# Tuning a minibinder against a bacterial cupin domain-containing protein

Our target is a bacterial cupin domain-containing protein.

Target sequence: MSQLKWTELTGSNGIMYANVRGDLTGKAPYEAFVLFPAGRDNPTHHHTQSLPTVVVQGTFYAVIDGKRTEYPAGSFYDLPAGLVHESGCVAGMNCLLFQYQSGGFDLVTK

Starting binder sequence: SNMYKKKINIKDMTEDEALLFIAHIIRKVPEIAGKGFFLPDEIGDDYIEFTVITDSPKFSQESIERIVDEFRKKLEKERAQ

Here is the predicted structure of the unmutated complex.
């Protein structure tokens, strides 16, 4: 029977993930859903690998070099490795994302 | 680019199974087309309406039907165990 296990991402204060394949918190390839509470922002950060993302529900945003782009449901975006940005879930609706990487997930702040 | 729209009935799926279906399509489209985009146009209680966008001549409406059928067969096998 197919089931998803939702787990709070350690240290995230409310961001949930559910692995479809692999483990987002590991070092190997994974595919996972990620759920942001409405209005939940990330600080300025980058990822050590590109992070292909499909926005399934809600509107997610990113700020790159001071330019804000919003990604409503149906959007796809893929931020290059090392690209410093802000991001988060626009208030009003929770954001459901689908993310996949050839290695594990990280979020590196400066 | 070509747009391929489909509405599928998910009344027989749990919420988790519907999400796994979305993951399945996102993976299968580039396997067939080389590249392509999945747009979740609407997710209702009983249905998912979506669009696949690709320029690939290898992808057609029939490709979507086969992807959906493959997932349903996989689901039926898992439920029978």
């Amino acid at each position: 029977m197919s089931q998803l296990k939702w787990t709070e991402l350690t240290g995230s204060n409310g961001i949930m993930y559910a692995n479809v394949r692999g483990d987002l918190t590991g070092k190997a390839p994974y595919e996972a859903f990620v759920l942001f509470p409405a209005g939940r922002d990330n600080p300025t950060h980058h990822h050590t690998q590109s992070l292909p993302t499909v926005v399934v529900q809600g509107t997610f945003y990113a700020v790159i070099d001071g330019k804000r782009t919003e990604y409503p449901a149906g959007s796809f975006y893929d931020l290059p490795a090392g690209l410093v940005h802000e991001s988060g879930c626009v208030a009003g609706m929770n954001c459901l994302l689908f993310q996949y990487q050839s290695g594990g997930f990280d979020l590196v702040t400066k | 680019s070509n747009m391929y729209k489909k509405k599928i009935n998910i009344k027989d799926m749990t919420e988790d199974e519907a999400l796994l279906f979305i993951a399945h399509i996102i993976r299968k489209v580039p396997e067939i087309a080389g590249k392509g985009f999945f747009l979740p146009d609407e997710i209702g209680d009983d249905y998912i309406e979506f669009t696949v966008i690709t320029d690939s001549p290898k992808f057609s409406q029939e490709s979507i039907e086969r992807i959906v059928d493959e997932f349903r067969k996989k689901l039926e096998k898992e439920r029978a165990q």

Every structure and every change in binding described here is a computational prediction, not an experimental observation.

## L20E+I22F+E78H

We begin with L20E+I22F+E78H, which ranks worse than its parent, the starting design. In the parent's first helix, L20 rests against target S2, L4 and V20, and I22 against target V56. In the second helix, E78 hydrogen-bonds to target S2. The variant has no reliable pose. Putting a charge on a greasy patch may be costly, but we cannot separate the three mutations.

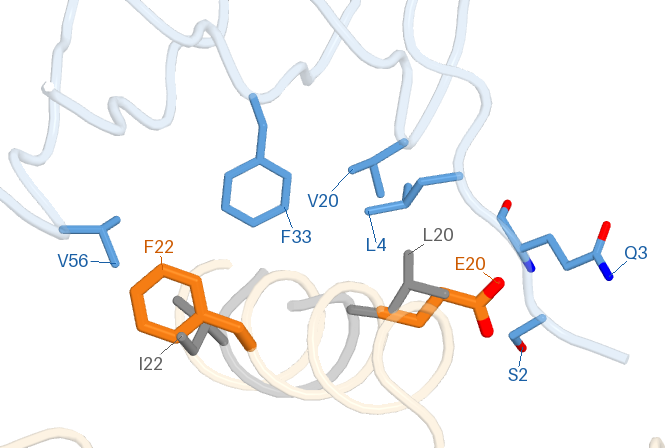
L20E and I22F laid onto the parent's pose near target S2, L4, V20 and V56, with old side chains gray, new ones orange and target residues blue. Throughout, dashed lines are the polar contacts of just the one model drawn; the text counts only contacts that most of the models share.

## L19V+I26L+F37A

The combination L19V+I26L+F37A is predicted to diminish binding. Binder L19 normally meets target L4 and F33, I26 meets target V54 and F98, and the loop residue F37 meets target F76. Shrinking two of these side chains and reshaping the third plausibly loosens the hydrophobic fit, though the variant's placement is too uncertain to tell.

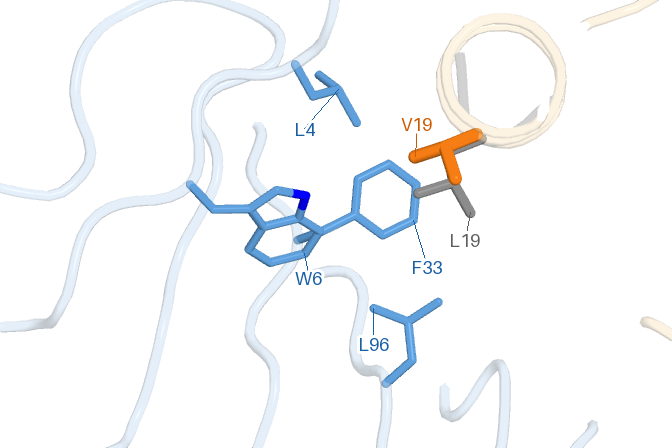
L19V beside target L4, W6, F33 and L96.

## L20S

On its own, L20S ranks worse. Leucine's contacts with target S2, L4 and V20 give way to a complex the model cannot settle on. Serine is small and polar, so we can infer that this site needs more nonpolar surface.

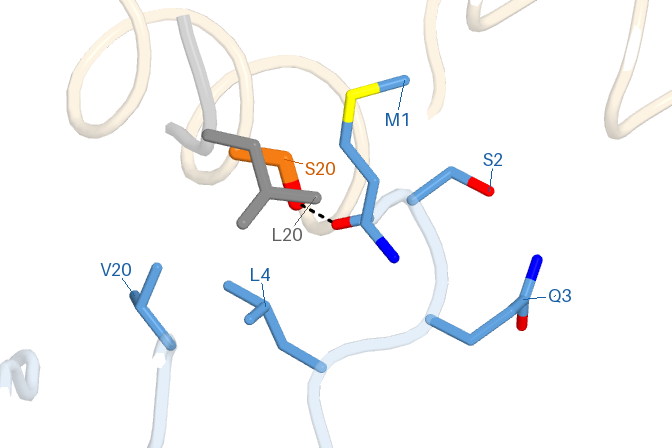
L20S beside target S2, L4 and V20.

## A23V

Next comes A23V, also predicted to diminish binding. Binder A23 nestles among target V20, F33 and F98, whereas valine yields no dependable pose. The space probably fits a methyl group and little more.

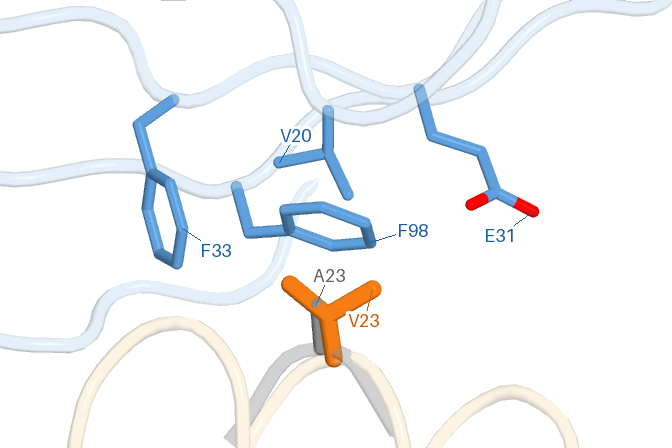
A23V among target V20, E31, F33 and F98.

## E17R

With E17R, the design ranks worse. Binder E17, in the first helix, only grazes target S2, yet reversing its charge leaves the pose uncertain. That marginal contact does not explain the result.

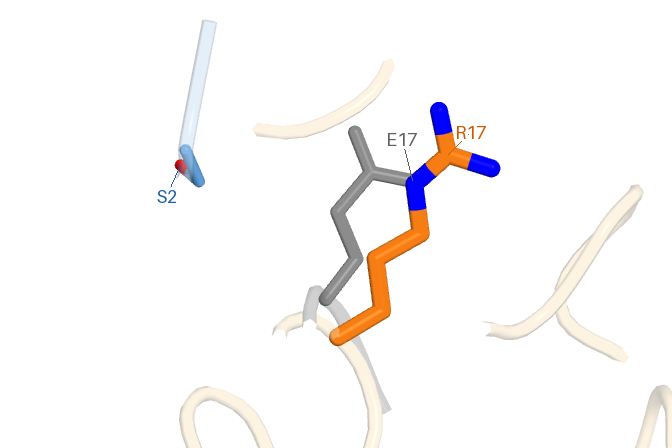
E17R laid onto the parent's pose near target S2.

## I22K

I22K ranks about level with the parent, so we keep the starting design. Isoleucine leans on target V56, while lysine finds no lasting partner and the pose shifts. The binder loses the contacts of L20 with target S2, F37 with target F76 and L39 with target G74, but its R27 reaches target Y100. Position 22 seems to tolerate some change.

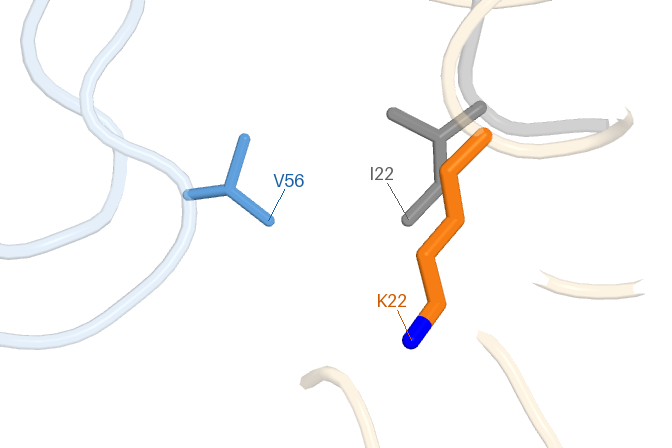
I22K beside target V56.

## G36N

The loop mutation G36N is predicted to boost binding greatly, and this variant becomes the parent. Neither glycine nor asparagine holds a steady contact with the target. The gain appears elsewhere, as binder R27, already salt-bridged to target E31, now lies against target E31, F98 and Y100. Replacing a flexible glycine may steady the loop and help seat the helix, but that is an inference.

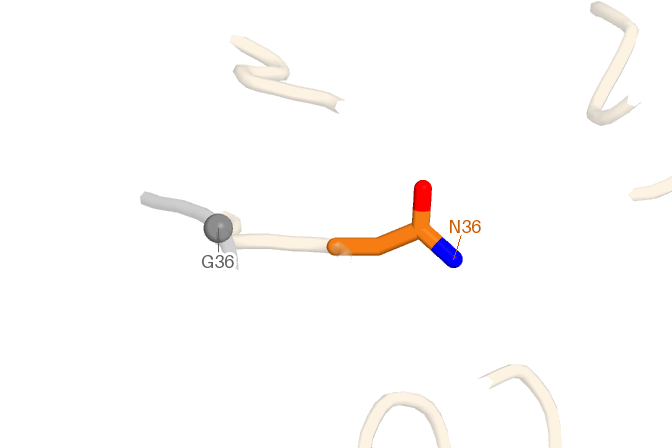
G36N, with no target residue close enough to draw.

## A23V+F37N+L39I

Against our new parent, A23V+F37N+L39I ranks far worse. In that parent, A23 sits among target V20, F33 and F98, L39 touches target V54 and G74, and F37 has no stable contact. The variant cannot be placed with confidence. A23V is a suspect from its earlier showing, although the loop mutations may contribute.

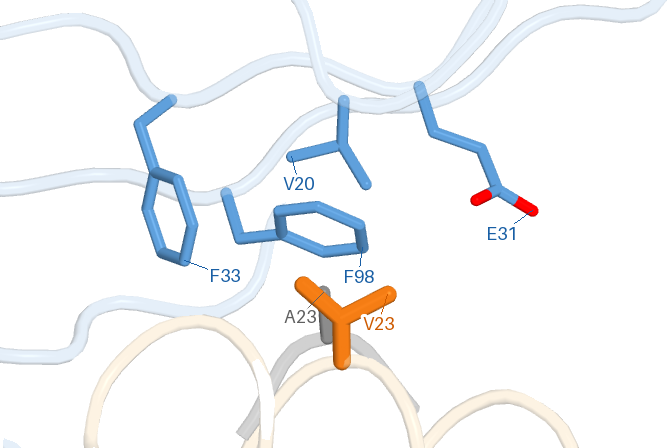
A23V with target V20, E31, F33 and F98.

## D16S

Binding is predicted to diminish with D16S. At this spot in the first helix, serine keeps aspartate's contacts with target Q3 and L4, including the hydrogen bond to the L4 backbone. Binder L20 and E78 pick up target M1, but R27 lets go of target F98 and Y100. That distant loss may matter, since the local contacts offer no explanation.

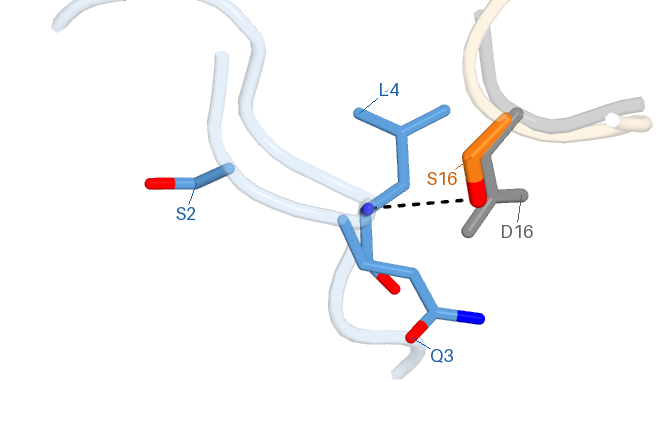
D16S beside target S2, Q3 and L4.

## L19W+F37Y+L39N

L19W+F37Y+L39N ranks far worse. Tryptophan keeps leucine's contacts with target L4, F33 and L96 and extends to V56 and Q57. Binder Y37 skims target G74, S75 and F76, while N39 retains target G74 but loses V54. Binder R27 also leaves target F98 and Y100 for the like-charged R21. A side chain that reaches more residues evidently does not guarantee a better design.

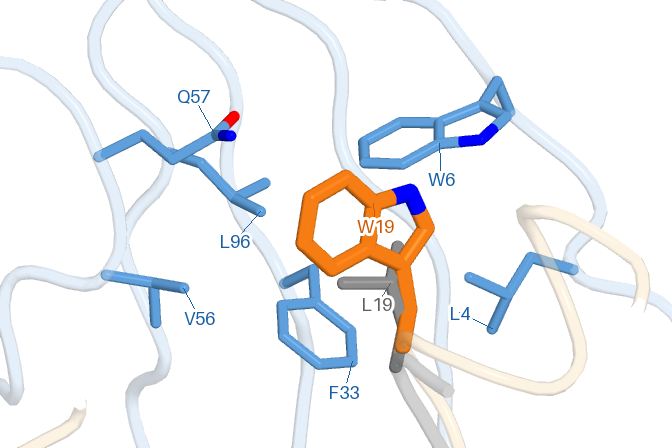
L19W among target L4, W6, F33, V56, Q57 and L96.

## E17F+I22L+D41N

For E17F+I22L+D41N, the prediction is greatly diminished binding. Binder position 17 trades a faint touch on target S2 for one on M1, and position 22 moves from target F33 to V56. Position 41, on a binder strand, goes from brushing target A73 and G74 to brushing only G74. The pose shifts, separating binder D16 from target L4, hydrogen bond included, and binder L20 from target S2. A looser hold on the target's N-terminus may be the cost.

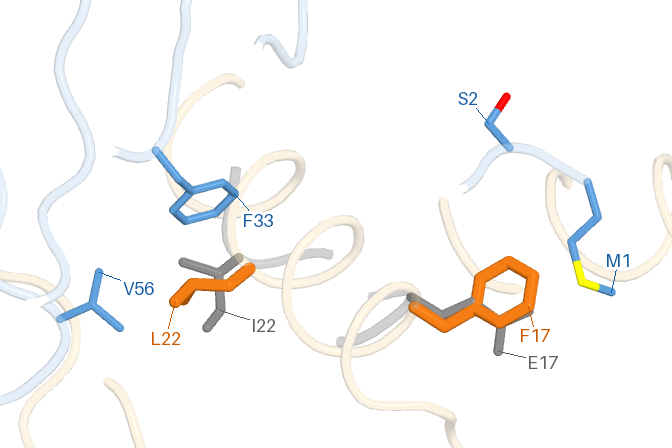
I22L and E17F with target M1, S2, F33 and V56.

## P57E

P57E leaves predicted binding essentially unchanged, and the G36N design remains the parent. This binder loop position has no persistent target contact as either proline or glutamate, which fits the neutral result.

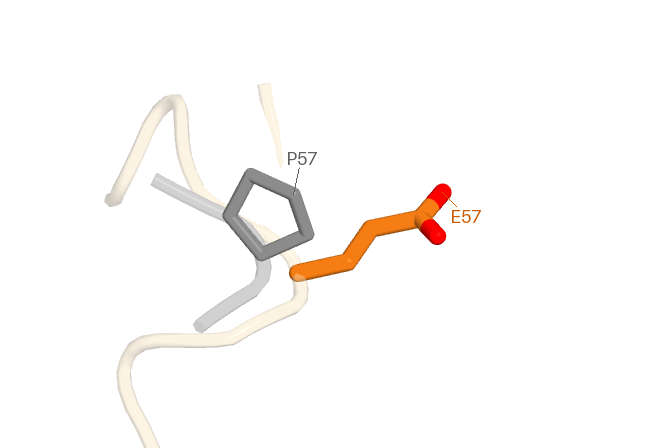
P57E, with no target residue within drawing range.

## D16S+L20Y+D41V

D16S+L20Y+D41V ranks far better, and we carry all three mutations forward alongside G36N. Binder Y20 covers target M1, L4 and V20 and adds a hydrogen bond to the target's S2 backbone. Binder S16 preserves aspartate's contacts, while V41 brushes target V56 in place of A73 and G74.

Elsewhere, binder F38 settles onto target A73, G74 and S75. Binder E78 loses its hydrogen bond to target S2, and L39 stops packing against target G74, though their backbones are hydrogen-bonded. D16S ranked worse alone, so its presence here does not show that it helps.

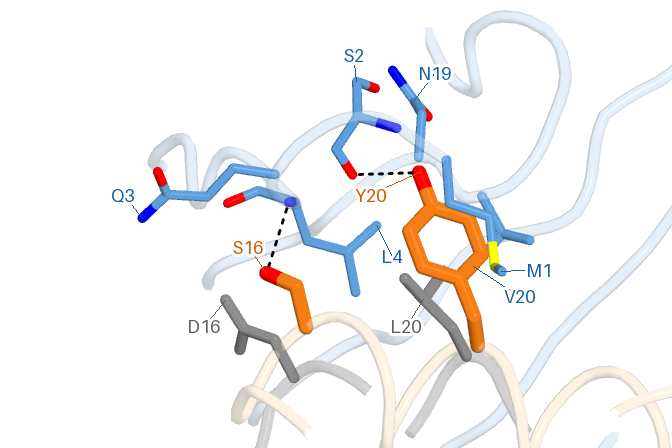
L20Y and D16S beside target M1, S2, Q3, L4, N19 and V20.

## Y20L

Reverting with Y20L is predicted to diminish binding. Leucine still reaches target M1, L4 and V20, but it cannot make the hydrogen bond to the S2 backbone. New contacts from binder P40 to target G74 and binder I43 to target Q57 do not make up the difference. This variant isolates a benefit of tyrosine, probably from pairing a broad ring with a hydroxyl.

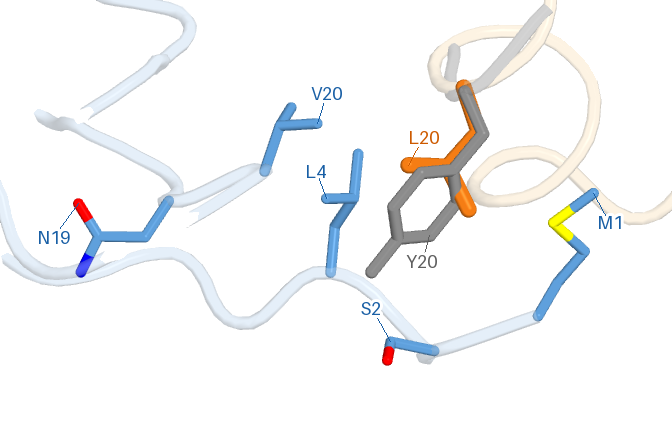
Y20L beside target M1, S2, L4, N19 and V20.

## F38K

F38K ranks worse than the parent. The phenylalanine lies across target A73, G74 and S75, whereas lysine only glances off G74. Binder S16 gains a hydrogen bond to target Q3, and binder P40 and I43 reach target G74 and Q57. Even so, a flat ring seems to suit these small residues better than a flexible, charged chain.

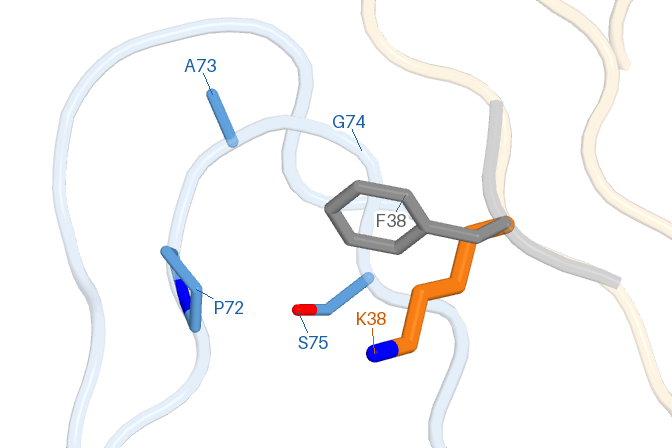
F38K beside target P72, A73, G74 and S75.

## L39K

L39K is predicted to diminish binding sharply. The backbone hydrogen bond from binder L39 to target G74 disappears, and lysine makes only fleeting contact with target A73 and G74. Binder F37 also loses target F76, and F38 loses target A73 and S75. Leucine probably holds the loop in a shape that presents its backbone and both rings.

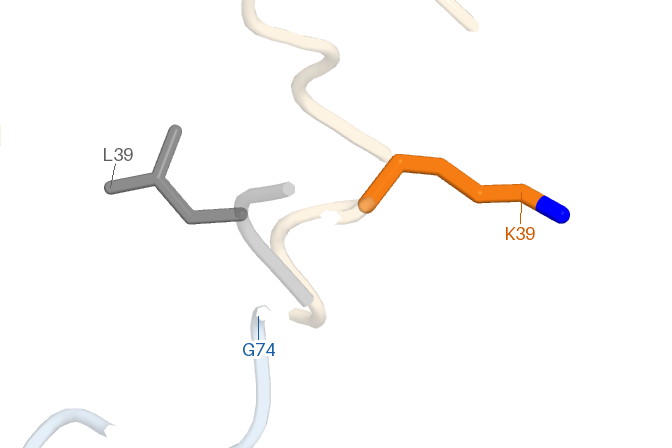
L39K beside target G74.

## The design and its target

Our best design carries D16S+L20Y+G36N+D41V. It ranks far better than the start, and its interface is predicted with confidence.

Final binder sequence: SNMYKKKINIKDMTESEALYFIAHIIRKVPEIAGKNFFLPVEIGDDYIEFTVITDSPKFSQESIERIVDEFRKKLEKERAQ

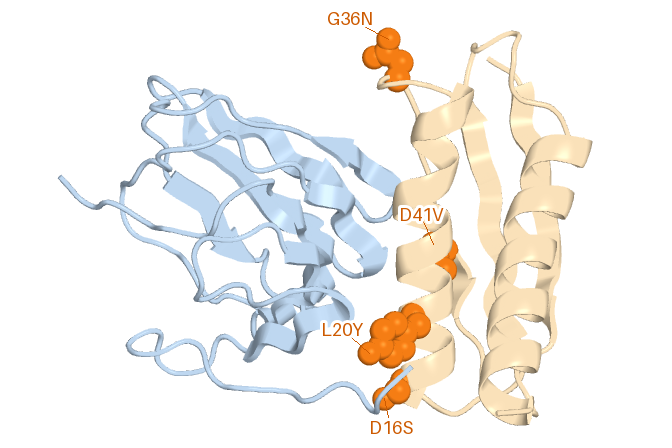
The final complex, with the target pale blue, the binder pale orange and side chains that differ from the start as orange spheres.

So what does this target want? The predictions favor a binder helix that lays nonpolar L19, A23 and I26 against target L4, V20, F33, V54 and F98, with position 23 kept small. Binder I22 joins that face but tolerates lysine. Binder R27, never mutated here, salt-bridges to target E31, and its packing against target F98 and Y100 tends to accompany better rankings.

At the target's N-terminus, the predictions favor tyrosine at binder position 20, which both packs and hydrogen-bonds. Position 16 bonds to the target's L4 backbone as either aspartate or serine, while binder F71, L75 and E78 gather around target M1.

In the binder loop, they favor asparagine over glycine at 36, an aromatic ring at 38 and leucine at 39, holding target A73 through F76 with help from F37. They argue against serine at 20, valine at 23, arginine at 17 and lysine at 38 or 39.